# Nanobody design review: UPF0102 protein BWY06_02922

The target is the bacterial UPF0102 protein BWY06_02922.

Target sequence: MKRGRLGEELAAGHLMRAGWTLCARNWRAGRAGEIDIIAWDGDILVFVEVKTASTTRYGHPVTWVDARKQAQLAKLAELFVAQEDPVFSAMRFDVITIDAEKKPPAITHLVDAFRPDAAGRAG

Starting nanobody, numbered sequentially along the chain: QVQLQESGGGLEQPGGSLRLSCATSGVISRLKQIGWYRQAPGKQRELVATFTEGDKIVYADFVEGRFTISRDNAKNTVYLQMNGLRPEDTAVYYCHAVLDRGRRYPPEHYWGQGTQVTVSS

Predicted structure:
Amino acid sequence: MKRGRLGEELAAGHLMRAGWTLCARNWRAGRAGEIDIIAWDGDILVFVEVKTASTTRYGHPVTWVDARKQAQLAKLAELFVAQEDPVFSAMRFDVITIDAEKKPPAITHLVDAFRPDAAGRAG
Amino acid sequence: QVQLQESGGGLEQPGGSLRLSCATSGVISRLKQIGWYRQAPGKQRELVATFTEGDKIVYADFVEGRFTISRDNAKNTVYLQMNGLRPEDTAVYYCHAVLDRGRRYPPEHYWGQGTQVTVSS
């Protein structure tokens, strides 16, 4: 399994063990990009960015997603909502960081990692 | 609507074994998830083992290879074989099913009444 796919599999397993239900994986909106995992945390629709990190100890926050990436994820979430018309109580953006160099791999899950202004409204 | 009926719980000694069964009223192969949760007194309900999409199985870390989930789709029954039982496995065990409603609706969750497992200390 390629390194990126292993990270996504570990993230998916982590979410399911936390009681979440996966909605979609690697969801694409043409050239706009891709969302790694879309999942249900109860009635909350969660968009999850999965990062594979090799050097988190250098002070980079595991939750760091730059403003350009945040805007991309917010736009993709809007496109998902327009296409699938989901019914949810709230939307949320999470980040999962996988350090696959550790045994067992270290998983860090940051709930509610960032909040875009318009895309975070409940449907 | 999915109805779930657990059986097979009881009292056991440490190191012993039990086999739990869950009969379902629906077609098991059409469920998004079917499996087992448990709840010990004063604790939150936690996943034990479940079948997921694509016939994948997820086990909680505490299972440590001691429990095995299996199913018989023709009988609409899911099993949990519990070996190497420990006092900390004492809990009510619930059958749990998730019915997929596509991407528009949150999935529906169904729970059985629970079956008590007690492992003497």
């Amino acid at each position: 399994m390629k390194r990126g796919r292993l990270g996504e599999e570990l993230a998916a397993g982590h979410l399911m063990r936390a009681g979440w239900t996966l909605c979609a994986r690697n969801w694409r909106a043409g050239r706009a990009g891709e969302i790694d995992i879309i999942a249900w945390d109860g009635d909350i629709l969660v968009f999850v960015e999965v990062k594979t990190a090799s050097t988190t100890r250098y002070g980079h926050p595991v939750t760091w997603v730059d403003a350009r990436k945040q805007a991309q994820l917010a736009k993709l979430a809007e496109l998902f909502v327009a296409q699938e018309d989901p019914v949810f109580s709230a939307m949320r953006f999470d980040v999962i960081t996988i350090d696959a160099e550790k045994k067992p791999p270290a998983i860090t899950h940051l709930v509610d990692a960032f909040r875009p202004d318009a895309a975070g409204r409940a449907g | 609507q999915v109805q779930l009926q657990e059986s097979g719980g009881g009292l056991e000694q440490p190191g012993g074994s039990l086999r739990l069964s869950c009969a379902t009223s629906g077609v098991i192969s059409r469920l998004k998830q079917i499996g087992w949760y448990r709840q010990a007194p004063g604790k939150q309900r936690e996943l034990v083992a479940t079948f997921t999409e694509g016939d994948k199985i997820v086990y909680a870390d505490f299972v440590e290879g001691r429990f095995t989930i299996s199913r018989d789709n023709a009988k609409n029954t899911v099993y949990l074989q519990m070996n190497g039982l420990r006092p900390e496995d004492t809990a009510v065990y619930y059958c749990h099913a998730v019915l997929d409603r596509g991407r528009r609706y949150p999935p529906e969750h169904y729970w059985g009444q629970g079956t008590q497992v007690t492992v003497s200390s």

All structures and binding effects described here are computed predictions rather than measurements.

## 1. His109Leu

The first substitution replaces His109 in CDR3, which only grazes target Thr21. The mutant shows reduced predicted binding and is set aside. Leucine makes no lasting contact with the target, so histidine's polar ring may suit this edge of the interface better.

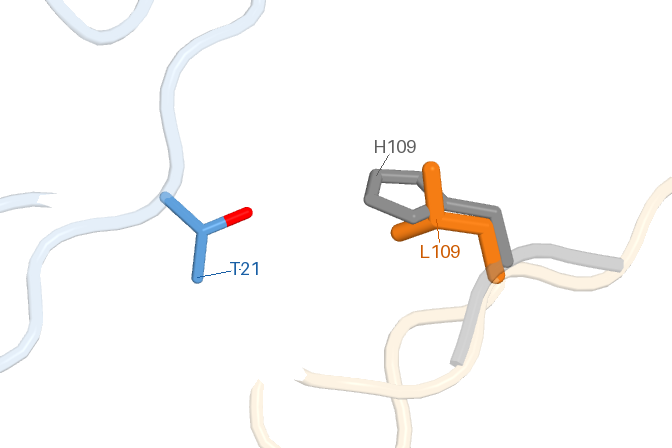
His109Leu beside target Thr21, with the old side chain in gray, the new one in orange and the target in blue. These views use one predicted model apiece and draw its polar contacts as dashes; the discussion ignores those that don't recur across predictions.

## 2. Tyr59Gln

Tyr59 in CDR2 brushes target Arg17. Changing it to glutamine is a probable wash for predicted binding, and the starting design stays. Glutamine keeps the same marginal contact, suggesting that the aromatic ring adds little here.

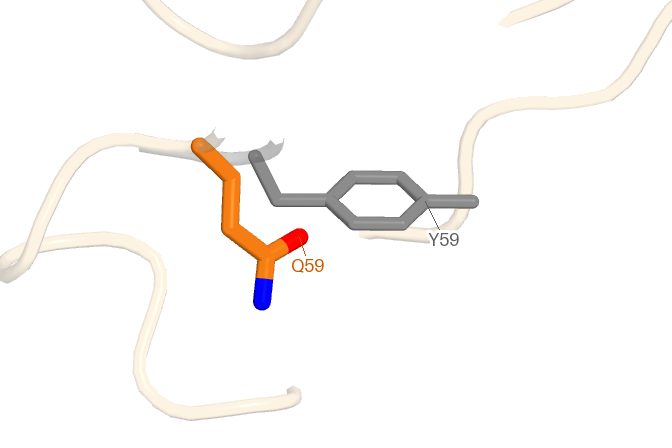
Tyr59Gln, with no target residue near enough to be drawn.

## 3. Tyr59Pro and Arg104Ile

This mutant puts proline at position 59, near target Arg17, and isoleucine at position 104 in CDR3. Arg104 forms a salt bridge with target Asp85 and a backbone-to-backbone hydrogen bond with target Val87.

What the pair does to predicted binding is reduce it sharply, and neither substitution is kept. The nanobody can no longer be placed reliably on the target. Losing the salt bridge or straining CDR2 with proline could each be responsible.

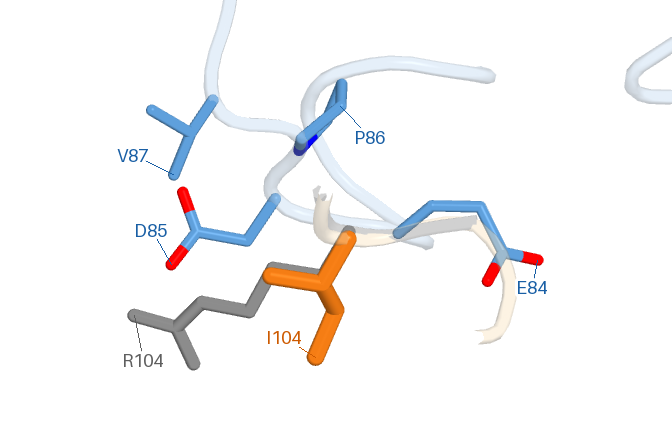
Arg104Ile with target Glu84, Asp85, Pro86 and Val87.

## 4. Lys56Asn

Lys56 in CDR2 lies just within reach of target Glu9. The asparagine mutant shows essentially unchanged predicted binding and is not carried forward. Asn56 has no persistent target contact, but there seems to be little to lose from so faint an interaction.

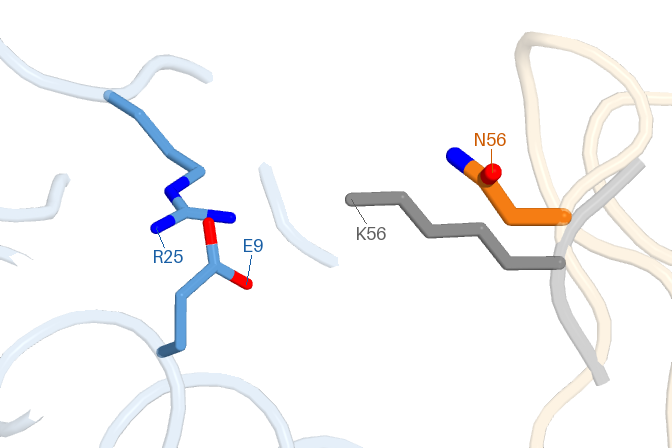
Lys56Asn with target Glu9 and Arg25.

## 5. Arg104Trp

Here Arg104, the partner of target Asp85 and Val87, changes alone. The computed effect of tryptophan on binding is a probable severe impairment, so arginine stays. No dependable bound arrangement emerges. A bulky, neutral ring probably cannot replace a flexible cation beside this acidic target loop.

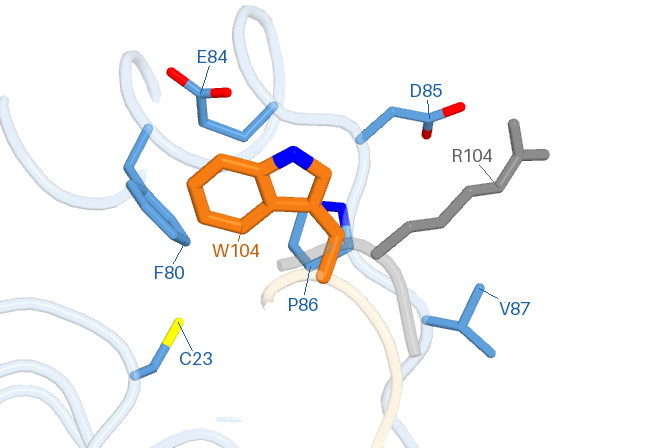
Arg104Trp with target Cys23, Phe80 and Glu84 through Val87.

## 6. Pro106Leu

Pro106 in CDR3 rests against target Trp40 and Asp43. What leucine does to modelled binding is weaken it greatly, and proline is retained. The mutant's position on the target is uncertain. Proline restricts the backbone and sits well against aromatic rings, and leucine's hydrophobicity apparently does not make up for that.

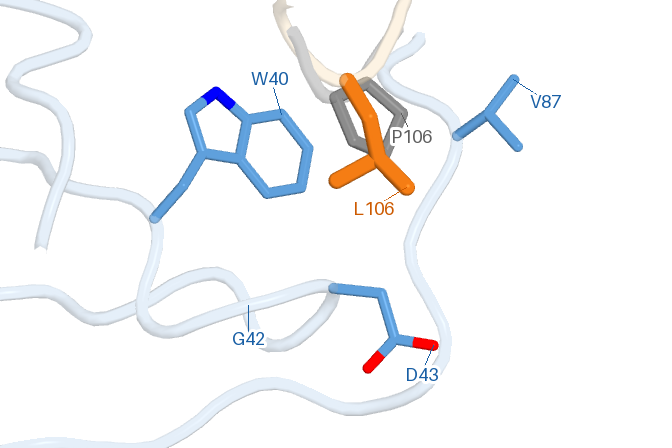
Pro106Leu with target Trp40, Gly42, Asp43 and Val87.

## 7. Pro107Gly

The neighbouring CDR3 residue, Pro107, lies against Thr21 and Trp40 on the target's strands. The glycine mutant shows improved predicted binding and becomes the best design so far.

The Gly107 backbone hydrogen bonds to target Thr21. Elsewhere, binder Gln33, Val58 and Val98 gain contacts with target Met16, Gly13 and Thr21, respectively. Binder Lys32 loses its contact with target Thr21, and binder Pro106 its contact with target Asp43. Glycine has the amide hydrogen and flexibility that proline lacks, which may let the loop meet the strand directly and the nanobody settle differently.

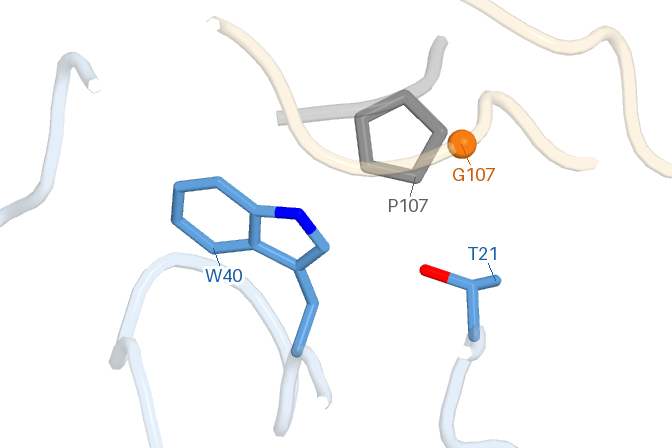
Pro107Gly with target Thr21 and Trp40.

## 8. Gly107Arg

Arginine now replaces Gly107, whose backbone bonds to target Thr21. The prediction is a probable large loss of binding, and glycine stays. The complex is too uncertain for contacts to be read, but a long side chain plausibly has no room where the backbone approaches the strand so closely.

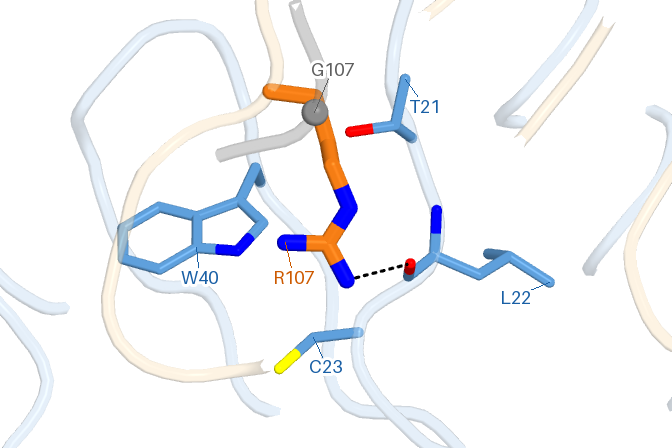
Gly107Arg with target Thr21, Leu22, Cys23 and Trp40.

## 9. Pro106Glu

In the best design so far, Pro106 still leans on target Trp40. What glutamate does to expected binding is cut it drastically, and the mutant is dropped. It has no well-defined placement. Losing the proline ring is the likely common cause with Pro106Leu, and a negative charge near target Asp43 may add to the cost.

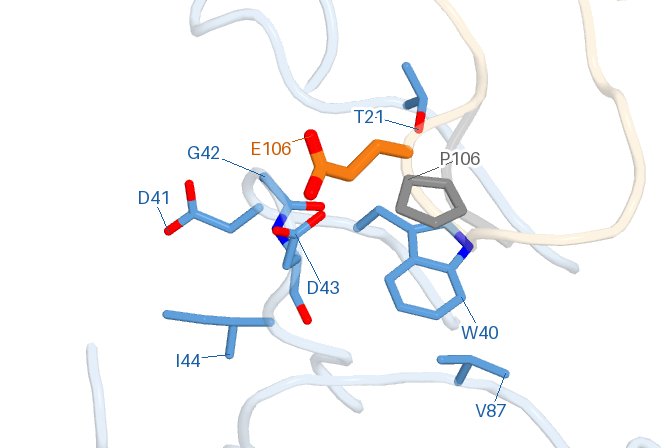
Pro106Glu laid onto the earlier design's pose, with target residues including Trp40, Asp41 and Asp43.

## 10. Val58His

Val58 in CDR2 sits against Gly13 on a target helix. The histidine mutant shows stronger predicted binding and becomes the best design so far, with Gly107 retained. His58 contacts target Met16, one helical turn along. The lack of a side chain on target Gly13 probably leaves room for the larger ring to lie against the helix.

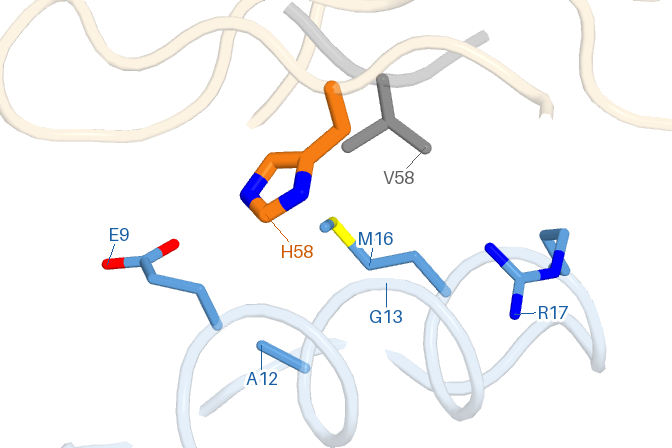
Val58His with target Glu9, Ala12, Gly13, Met16 and Arg17.

## 11. Lys32Leu and Lys56Arg

Leucine replaces Lys32 in CDR1, which hydrogen bonds to the backbone of target Leu22. Arginine replaces Lys56, which by now forms a salt bridge with target Glu9 and sits near the like charge of target Arg25. Together they give a probable improvement in computed binding, and both are carried forward.

Leu32 only skims target Leu22. Arg56 keeps the salt bridge and lies against target Arg25, which also gains a salt bridge with binder Glu53. Arginines can stack when nearby acids offset their charge, which may explain the gain, although neither substitution is tested alone.

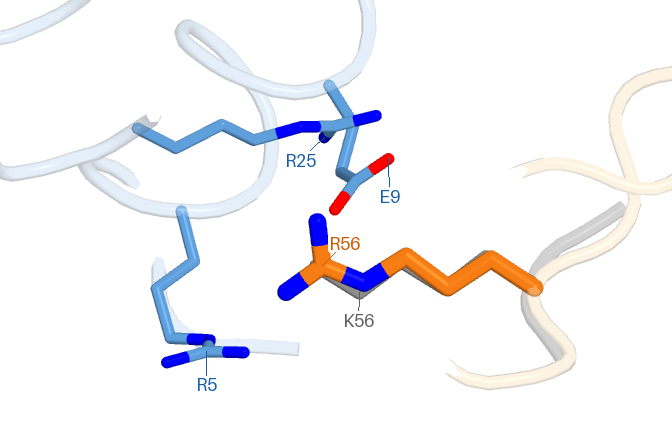
Lys56Arg with target Arg5, Glu9 and Arg25.

## 12. Leu32Phe

Leu32, in light contact with target Leu22, is enlarged to phenylalanine. What this does to predicted binding, relative to the best design so far, is reduce it, so leucine stays.

Phe32 presses against target Leu22 and Cys23, but binder His58 loses a hydrogen bond to target Arg17. The added bulk may shift the nanobody, gaining local contact at the expense of its fit on the helix.

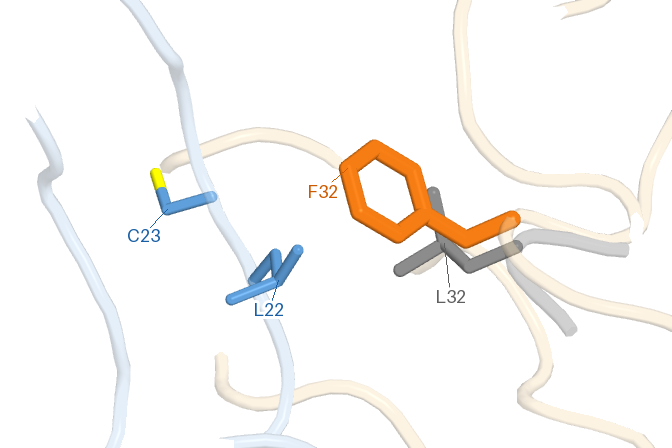
Leu32Phe with target Leu22 and Cys23.

## 13. Glu53Asp and Gly107Arg

Aspartate shortens Glu53, the CDR2 partner of target Arg25, while arginine replaces Gly107 beside target Thr21. The mutant shows greatly reduced predicted binding and is discarded. Its bound position is unresolved. Gly107Arg is very damaging alone and could account for this result, leaving the effect of Glu53Asp unknown.

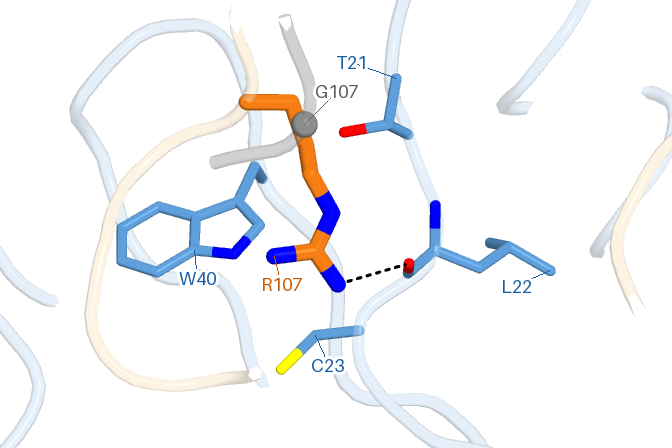
Gly107Arg in the double mutant, with target Thr21, Leu22, Cys23 and Trp40.

## 14. Glu53Gly and Pro106Val

Glycine removes the Glu53 side chain that pairs with target Arg25, and valine replaces Pro106 against target Trp40. The modelled result is a probable major impairment of binding, and neither is kept. No trustworthy complex is obtained. This fits the other replacements of Pro106, though the missing salt bridge may also contribute.

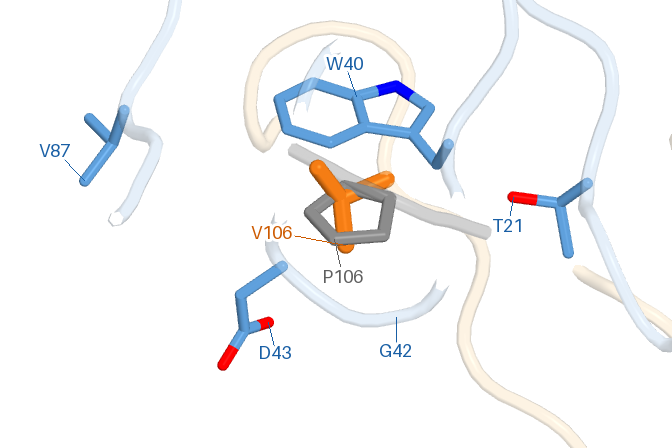
Pro106Val laid onto the earlier design's pose, with target Thr21, Trp40, Gly42, Asp43 and Val87.

## 15. Pro106Ala

Alanine puts a smaller residue in place of Pro106, next to target Trp40. What it does to predicted binding is lower it steeply, and proline stays.

Ala106 still touches target Trp40, and binder Arg104 gains close contact with target Asp85 and Val87. However, the backbones of binder Tyr105 and Gly107 lose their hydrogen bonds to target Trp40 and Thr21, and binder Glu53 loses its salt bridge to target Arg25. This suggests that proline matters largely because it holds the neighbouring backbone in shape.

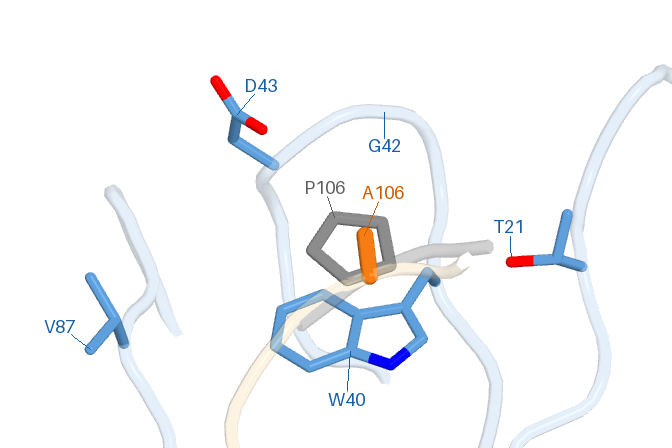
Pro106Ala with target Thr21, Trp40, Gly42, Asp43 and Val87.

## The resulting design and what the target wants

The best design overall is mutant 11, which carries Lys32Leu, Lys56Arg, Val58His and Pro107Gly. It is predicted to bind far better than the starting nanobody, and its interface is modelled with confidence.

Final sequence: QVQLQESGGGLEQPGGSLRLSCATSGVISRLLQIGWYRQAPGKQRELVATFTEGDRIHYADFVEGRFTISRDNAKNTVYLQMNGLRPEDTAVYYCHAVLDRGRRYPGEHYWGQGTQVTVSS

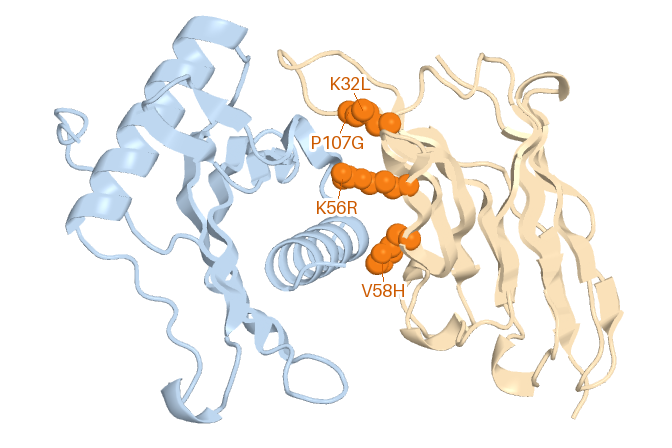
The final complex, with the target in pale blue, the binder in pale orange and the side chains that differ from the start as orange spheres.

The predictions favor a CDR3 whose backbone meets the target's strands, with proline at binder position 106 against target Trp40 and glycine at 107 bonding to target Thr21. They also favor positive charge facing the target's acidic Glu84 and Asp85, supplied by binder Arg103 and Arg104, although only Arg104 is tested by substitution. Histidine is preferred to leucine at binder position 109, and in the final design it hydrogen bonds to the backbone of target Gly19.

On the helix, target Met16 is surrounded by binder Gln33, Tyr37, Thr52 and His58. Histidine is favored over valine at 58, where it offers both a flat ring and a hydrogen bond to target Arg17. Nearby, binder Arg56 and Glu53 complement target Glu9 and Arg25, with Arg56 supported only in combination with Leu32.

The predictions argue most strongly against replacing binder Pro106, putting a long side chain at 107 or exchanging Arg104 for a hydrophobic residue. They also disfavor phenylalanine at 32, despite its closer local contact.